# Reading a minibinder interface, side chain by side chain

The target is UPF0225 protein K8W24_07600, from Actinomycetes: MADSPVPLPDDARCPCGSGDVLGACCGPVLRRERRAPTAEALMRSRYTAFAVRDLEHLLRSWHPTTAPSREDLAASLAEEVRWLRLEIHSTTAGGPFDDAGTVEFTAISKGPGGRAVQHEISRFVREDGVWLYLDGRVD

The starting design is a 90-residue minibinder: MLAPLAHYRLRKGIRESLERGEGVVVYMDGFRPSSLERRIRLFLAYLRRRGVTVRSFSREVEGDYAVFRIELEYRGRVREIRVYLDLTDQ

Here is the predicted structure of the unmutated complex.
């Protein structure tokens, strides 16, 4: 039964690896207390959402034209995968005044079959002041 | 992140095939062929440890797709899994 959000206190290190505590990094974004100001901030919040299995943040931040069904995403989050590290390598645009951007990153996890290293370039768009995850290319 | 959902769908297709004793076709996009092949091989290694025989595994290009063909034997039944990776977004 691993399909519920895993609560972390705000003084825990943020899972996204920014170096800040959760309450100063992804926490407010997950709790809808603020919007992600950049594509990178949204990317970090989505990684954290995967790590704590926050289904609602993932659905809310996914562009409606590319979003999975709630059922598929919930089932995916229920798998026994533990997220270990996020490393952001670069960004293209995606700043506070842009309407599009990309984030290149590597994410490391452990699950069925062992340790996995995922390299992805993710695309983001900002619509009506809200950054949304559009899609990605995985290496 | 695209990869977690894509990998879930791939594993679900294969698990359903193993349960039913039937072949399955899975459609995917967003990967380079070598990256997807590496992930498939990791999952096949996991399946071998759980008593599945991997009889063959190949990758070929057919039009706008990389096609991975996997022949699995489990509980005395052989089935083919085909994974079509859309190359038009490469």
């Amino acid at each position: 039964m691993a399909d519920s959000p895993v609560p972390l206190p705000d003084d825990a290190r943020c899972p996204c690896g920014s170096g800040d505590v959760l309450g100063a990094c992804c926490g407010p974004v997950l709790r809808r207390e603020r919007r992600a100001p950049t594509a990178e901030a949204l990317m970090r919040s989505r990684y954290t959402a995967f790590a704590v299995r926050d289904l609602e943040h993932l659905l809310r931040s996914w562009h409606p034209t590319t979003a999975p069904s709630r059922e598929d995403l919930a089932a995916s989050l229920a798998e026994e995968v533990r997220w270990l590290r996020l490393e952001i390598h670069s960004t293209t645009a995606g700043g506070p005044f842009d309407d599009a951007g990309t984030v290149e990153f590597t994410a490391i996890s452990k699950g069925p079959g062992g340790r996995a290293v995922q390299h992805e370039i993710s695309r983001f768009v900002r619509e009506d002041g809200v950054w949304l995850y559009l899609d990605g290319r995985v290496d | 992140m695209l990869a977690p959902l894509a990998h879930y769908r791939l594993r679900k297709g294969i698990r359903e095939s193993l349960e039913r004793g039937e072949g399955v076709v899975v459609y995917m996009d967003g990967f380079r062929p070598s990256s997807l092949e590496r992930r498939i091989r990791l999952f096949l290694a996991y399946l071998r440890r759980r008593g599945v025989t991997v009889r063959s595994f190949s990758r070929e290009v057919e039009g706008d797709y990389a096609v991975f063909r996997i022949e699995l034997e489990y509980r005395g039944r052989v089935r083919e899994i085909r994974v079509y990776l859309d190359l038009t977004d490469q």

The site includes a hydrophobic pocket lined by target Met43, Phe50, Trp83 and Phe105, where the binder's N-terminus sits. The binder's first helix runs past target Asp72 and Glu79, while a loop and the second helix meet the target's tail, Arg137 to Asp139. That helix also reaches target Pro112 and Gly113.

All structures and binding outcomes here are computed, with nothing measured in the lab. Each design changes the best binder so far, called the reference, and is compared with it.

## The edges of the site

Binder His7, in the first helix, grazes target Gln118, and the binder's last residue, Gln90, hydrogen-bonds through its backbone to target Arg137. If we introduce H7Y+Q90Y, does binding go down?

Prediction: No, it holds steady, and neither change is kept. Binder Tyr7 only brushes target Val138, while Tyr90 rests against target Arg137 and Val138 and hydrogen-bonds to the latter's backbone. The new contacts seem to bring no net benefit.

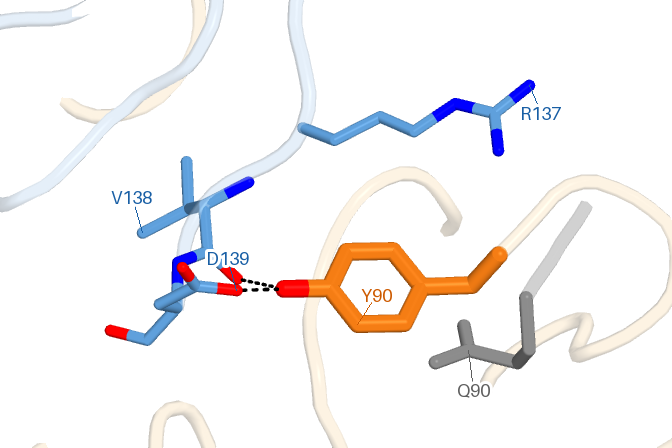
Q90Y beside target Arg137, Val138 and Asp139, with the old side chain gray, the new one orange and target residues blue. Each close-up shows one of several predicted models, with close polar atoms joined by dashes; the text goes by what most predictions agree on, which may be fewer bonds.

In the second helix, binder Arg39 lightly touches target Ala116 and Gln118. Is R39N expected to strengthen or weaken binding?

Prediction: Neither; binding stays about the same, and the reference stands. Binder Asn39 finds no consistent partner, and the arginine probably contributes little here.

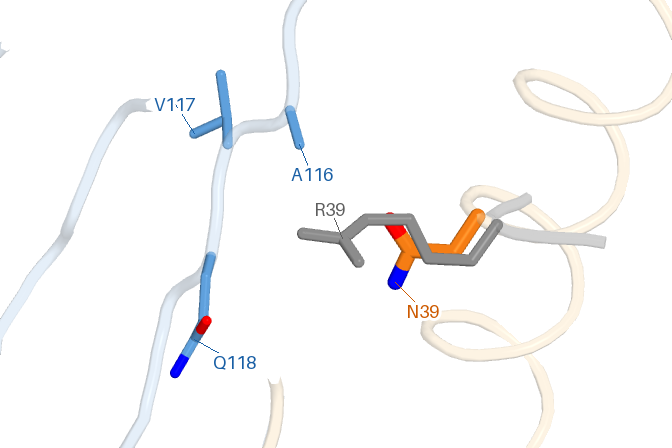
R39N near target Ala116, Val117 and Gln118.

## The first helix and the pocket

Binder Tyr8, in the first helix, lies against target Ala75, Ser76 and Glu79. True or false: Y8I strengthens binding.

Prediction: False; binding gets much weaker, and the binder cannot be placed reliably. A short, branched isoleucine probably cannot cover the surface that the flat tyrosine ring does.

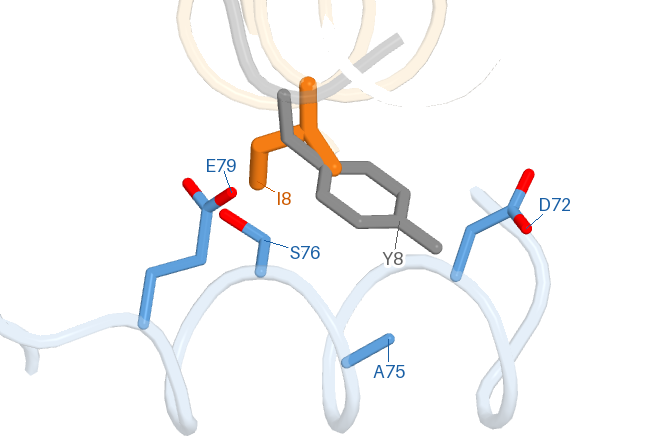
Y8I laid onto the reference pose, with target Asp72, Ala75, Ser76 and Glu79.

Binder Met1 nestles among target Met43, Tyr47, Phe50, Trp83 and Phe105. Is M1A a gain or a loss for binding?

Prediction: Seemingly a loss, with no dependable bound arrangement. Alanine's lone methyl group would likely leave much of the pocket empty.

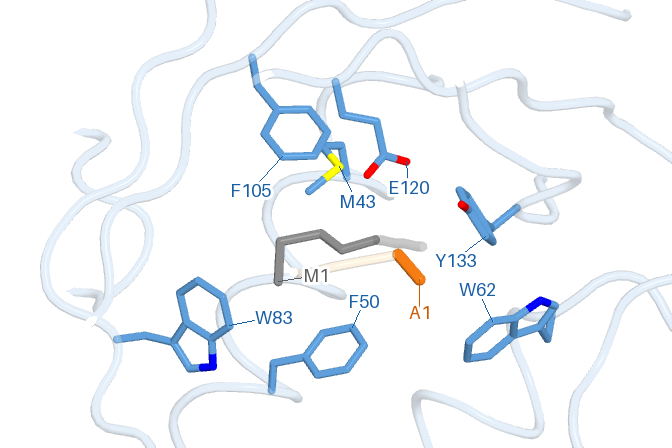
M1A with target residues including Met43, Phe50, Trp83 and Phe105.

M1F puts an aromatic ring in place of that same pocket methionine. Does binding go down?

Prediction: No, it goes up, and this design becomes the reference. Binder Phe1 keeps most of the pocket contacts, reaches target Ala107 and makes a backbone hydrogen bond to target Tyr133. Farther away, binder Leu42 settles against target Ala116. The rigid ring plausibly fits the pocket's aromatic walls better than flexible methionine.

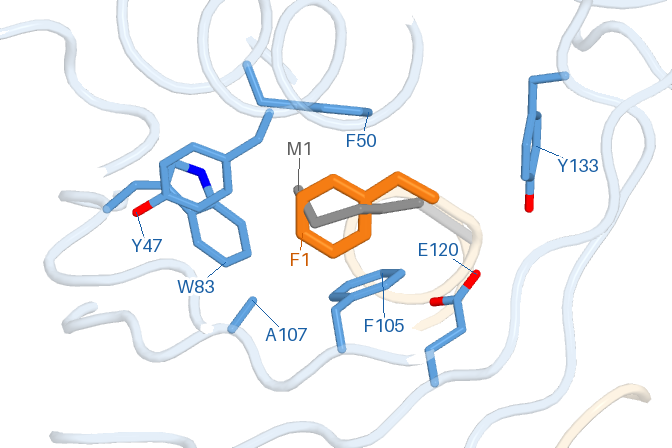
M1F among target residues including Phe50, Trp83, Phe105, Ala107 and Tyr133.

## Nonpolar contacts across the site

Binder Leu42, in the second helix, rests on target Gly113 and Ala116. Should L42R strengthen or weaken binding?

Prediction: It weakens binding, and the binder's placement becomes uncertain. These small, uncharged target residues probably offer little to compensate for burying arginine's charge.

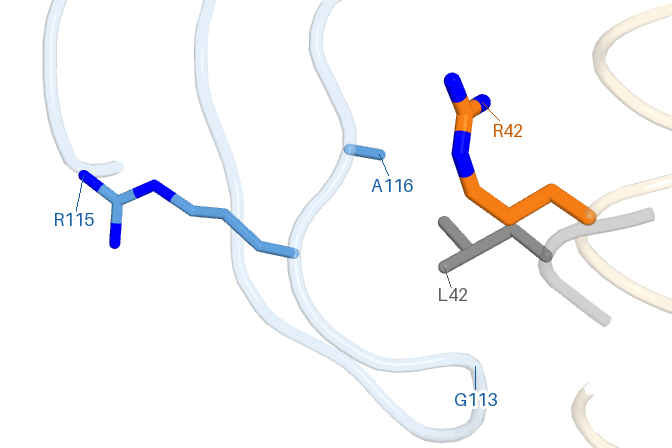
L42R beside target Gly113, Arg115 and Ala116.

Binder Phe31 leans on target Val138 from a loop. True or false: F31S improves binding.

Prediction: False; binding gets weaker. Binder Ser31 hardly reaches that valine, although binder Ala3 now meets it. Binder Arg39 and Leu42 leave target Ala116, and binder Asp89 loses a salt bridge to target Arg137. The ring may both cover the valine and help seat the surrounding interface.

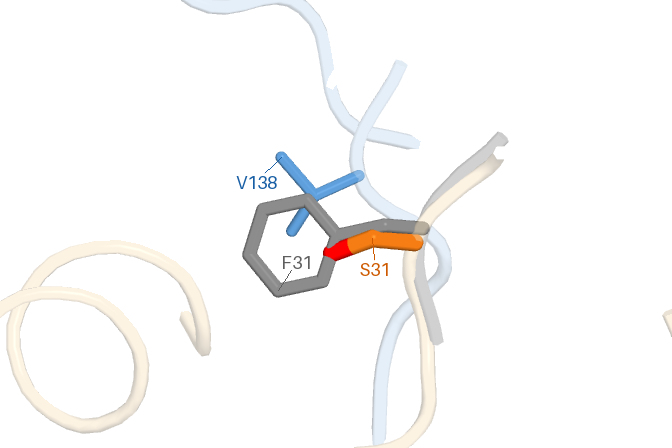
F31S next to target Val138.

Back in the pocket, binder Phe1 touches target Met43, Phe50, Trp83, Phe105 and Ala107. Would you call F1R a gain or a loss?

Prediction: Seemingly a large loss, with no trustworthy model of the complex. Arginine has bulk, but moving its charge from water into a hydrophobic pocket is probably costly.

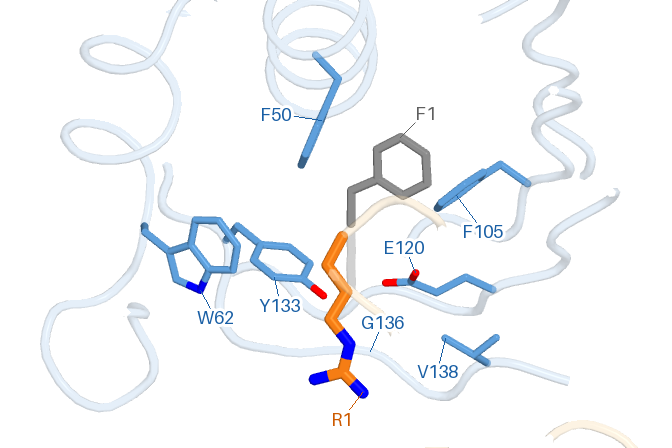
F1R with target residues including Phe50, Trp62, Phe105 and Tyr133.

## Along the second helix

Binder Ser35 touches target Asp139 and hydrogen-bonds to its backbone, while binder Arg39 now lies against target Ala116. If we introduce S35A+R39N, does binding drop?

Prediction: No, it rises, and both changes join the reference. Binder Ala35 sits against target Val138 and Asp139, and binder Asn39 hydrogen-bonds to target Gln118. Binder His7 also meets that glutamine, and binder Pro4 gains a backbone hydrogen bond to target Ser76.

Alanine's preference for helices may help, as may the new hydrogen bonds. R39N alone makes little difference in the starting design, but the reference has since changed, so neither change can take sole credit.

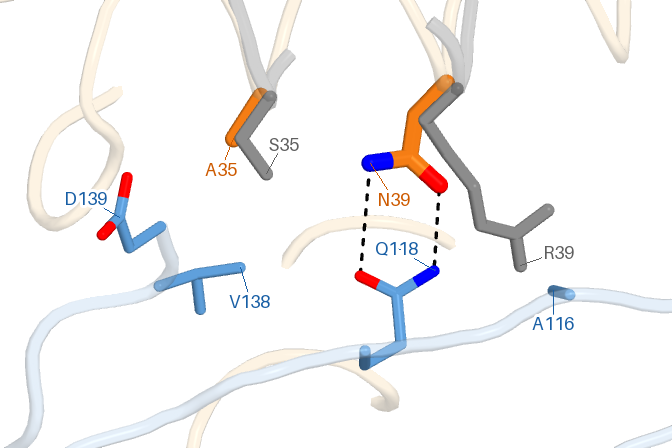
S35A+R39N with target Ala116, Gln118, Val138 and Asp139.

Binder Arg38 hydrogen-bonds to the backbone of target Asp139. Is R38E expected to strengthen or weaken binding?

Prediction: It weakens binding. Binder Glu38 has no lasting contact with the target. Glutamate cannot donate the hydrogen bond, and the acidic end of the target chain probably repels it.

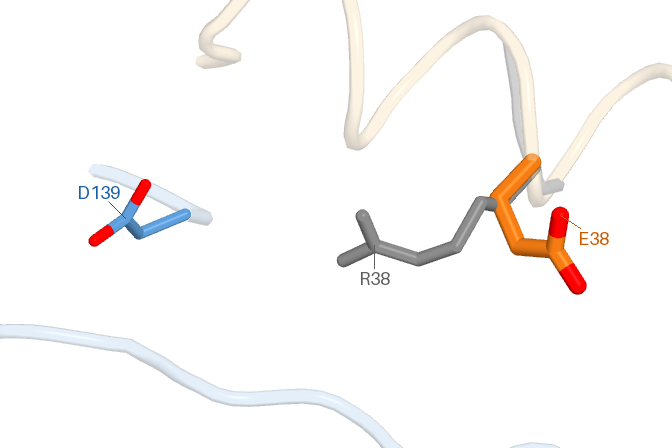
R38E near target Asp139.

Binder Phe43 has no regular partner on the target. True or false: F43Y strengthens binding.

Prediction: True, binding improves, and the change is carried forward. Binder Tyr43 reaches target Pro112, while contacts fade between binder Phe1 and target Tyr47 and between binder His7 and target Gln118. Aromatic rings often pair well with proline, which may outweigh those losses.

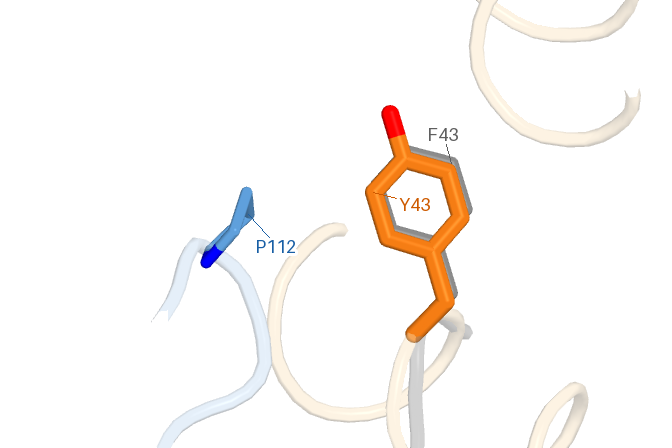
F43Y beside target Pro112.

## In and around the pocket

F1M returns methionine to the pocket, where binder Phe1 touches target Met43, Phe50, Trp83, Phe105 and Ala107. Is that a gain or a loss in this reference?

Prediction: Seemingly a loss. Binder Met1 touches target Tyr47 but lacks the contact with target Ala107 and the backbone bond to target Tyr133. Binder His7 and Asn39 lose hydrogen bonds to target Gln118, and binder Arg32 approaches the like charge of target Arg137. The pocket's apparent preference for a ring holds in both backgrounds.

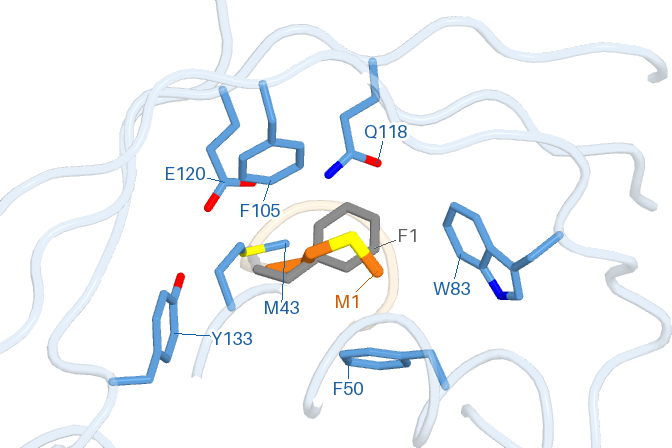
F1M among target residues including Met43, Phe50, Trp83, Phe105 and Tyr133.

Binder Tyr8 still covers target Ala75, Ser76 and Glu79. If we introduce a different ring with Y8H, does binding go down?

Prediction: Yes, it drops sharply. The binder docks differently, with its His8 against target Ala116 and hydrogen-bonded to the backbone of target Val117. Together with Y8I, this suggests that the original patch needs tyrosine's broad ring and reach.

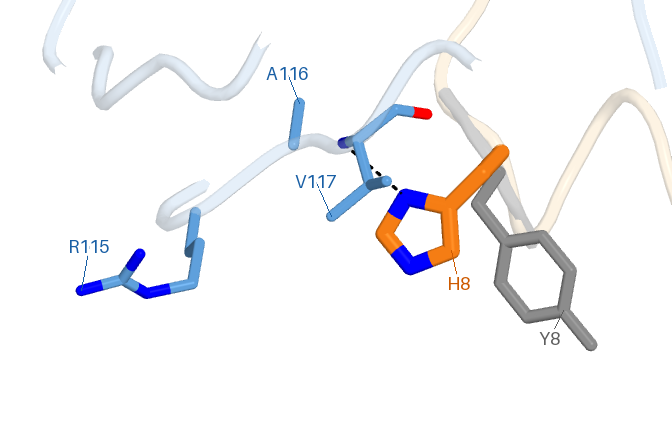
Y8H with target Arg115, Ala116 and Val117, the reference binder overlaid on the variant.

F1L offers an aliphatic side chain to the pocket, where binder Phe1 contacts target Phe50, Trp83, Ala107 and their neighbors. Should it strengthen or weaken binding?

Prediction: It weakens binding greatly. Binder Leu1 keeps most pocket contacts but misses target Ala107 and Tyr133. Binder Leu2 and Leu42 part from target Val138 and Ala116, respectively, and binder Arg15 loses its salt bridge to target Glu79. Hydrophobicity alone seems insufficient, perhaps because the shape of this side chain sets how the whole binder sits.

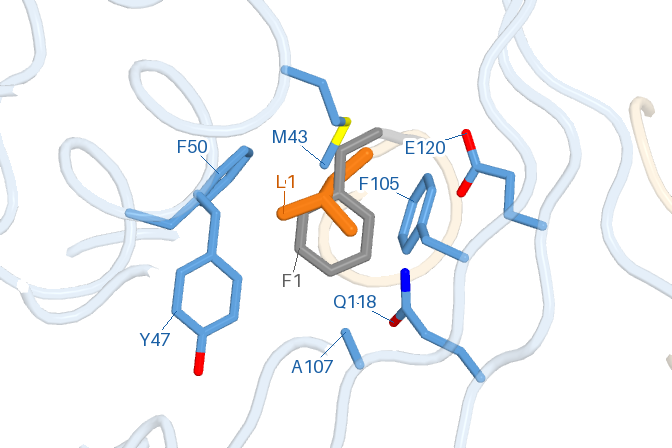
F1L with target residues including Met43, Tyr47, Phe50, Phe105 and Ala107.

Early in the first helix, binder Pro4 tucks against target Phe50 and Trp83. True or false: P4L improves binding.

Prediction: False; binding gets far weaker. Binder Leu4 touches the same rings, but binder Leu2 loses its backbone bond to target Glu120 and its contact with target Val138. Binder His7 also lets go of target Gln118. Compact, rigid proline probably positions the start of the helix in a way leucine cannot.

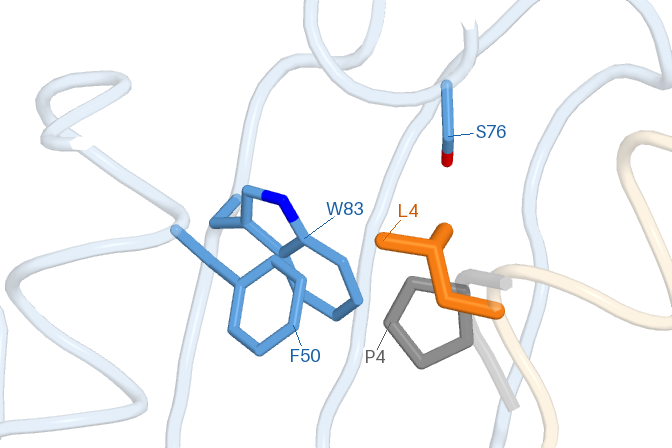
P4L beside target Phe50, Ser76 and Trp83.

Binder His7 hydrogen-bonds to target Gln118 in the current reference. Would you call H7L a gain or a loss?

Prediction: Seemingly a gain, and the change is kept. Binder Leu7 only skims that glutamine, so the contacts do not explain the result. Leucine may stabilize the helix better than histidine or the tyrosine in H7Y+Q90Y.

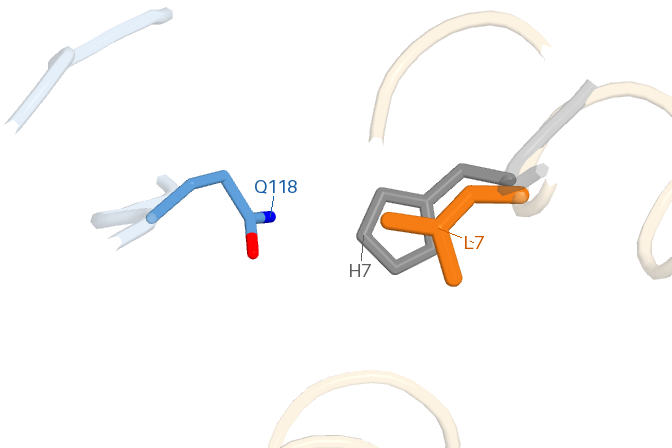
H7L next to target Gln118.

## The whole interface

The best design overall carries M1F+H7L+S35A+R39N+F43Y and is predicted to bind far better than the start, with a confidently modelled interface.

Its sequence is: FLAPLALYRLRKGIRESLERGEGVVVYMDGFRPSALERNIRLYLAYLRRRGVTVRSFSREVEGDYAVFRIELEYRGRVREIRVYLDLTDQ

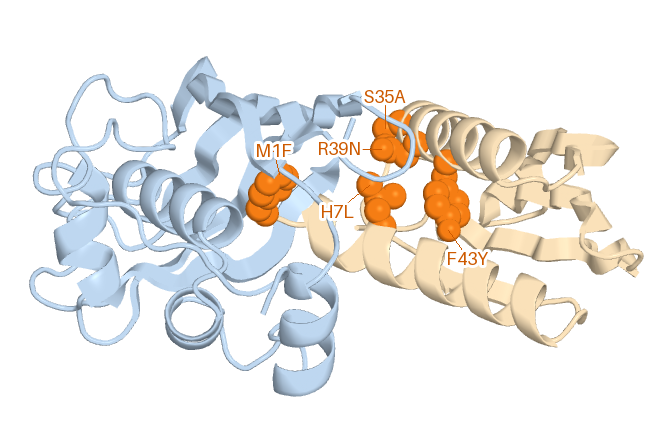
The final complex, with the target pale blue, the binder pale orange and side chains that differ from the start as orange spheres.

What does this target want from a binder? The predictions point most strongly to binder positions 1, 4 and 8. They favor phenylalanine in the hydrophobic pocket, proline against target Phe50 and Trp83, and tyrosine across target Ala75, Ser76 and Glu79. Nearby, binder Arg9 forms a modelled salt bridge with target Asp72, as binder Arg11 and Arg15 do with target Glu79, though no design tests them.

At the target's tail, the predictions favor binder Phe31 over target Val138 and binder Arg38 beside target Asp139. Along the binder's second helix they favor Ala35 and Asn39 as a pair, nonpolar Leu42, and Tyr43 against target Pro112. Leucine suits binder position 7 despite making little contact.

The predictions argue against arginine at binder positions 1 and 42, glutamate at 38 and serine at 31. They also disfavor plausible stand-ins at the core positions: methionine, leucine or alanine at 1, leucine at 4, and isoleucine or histidine at 8.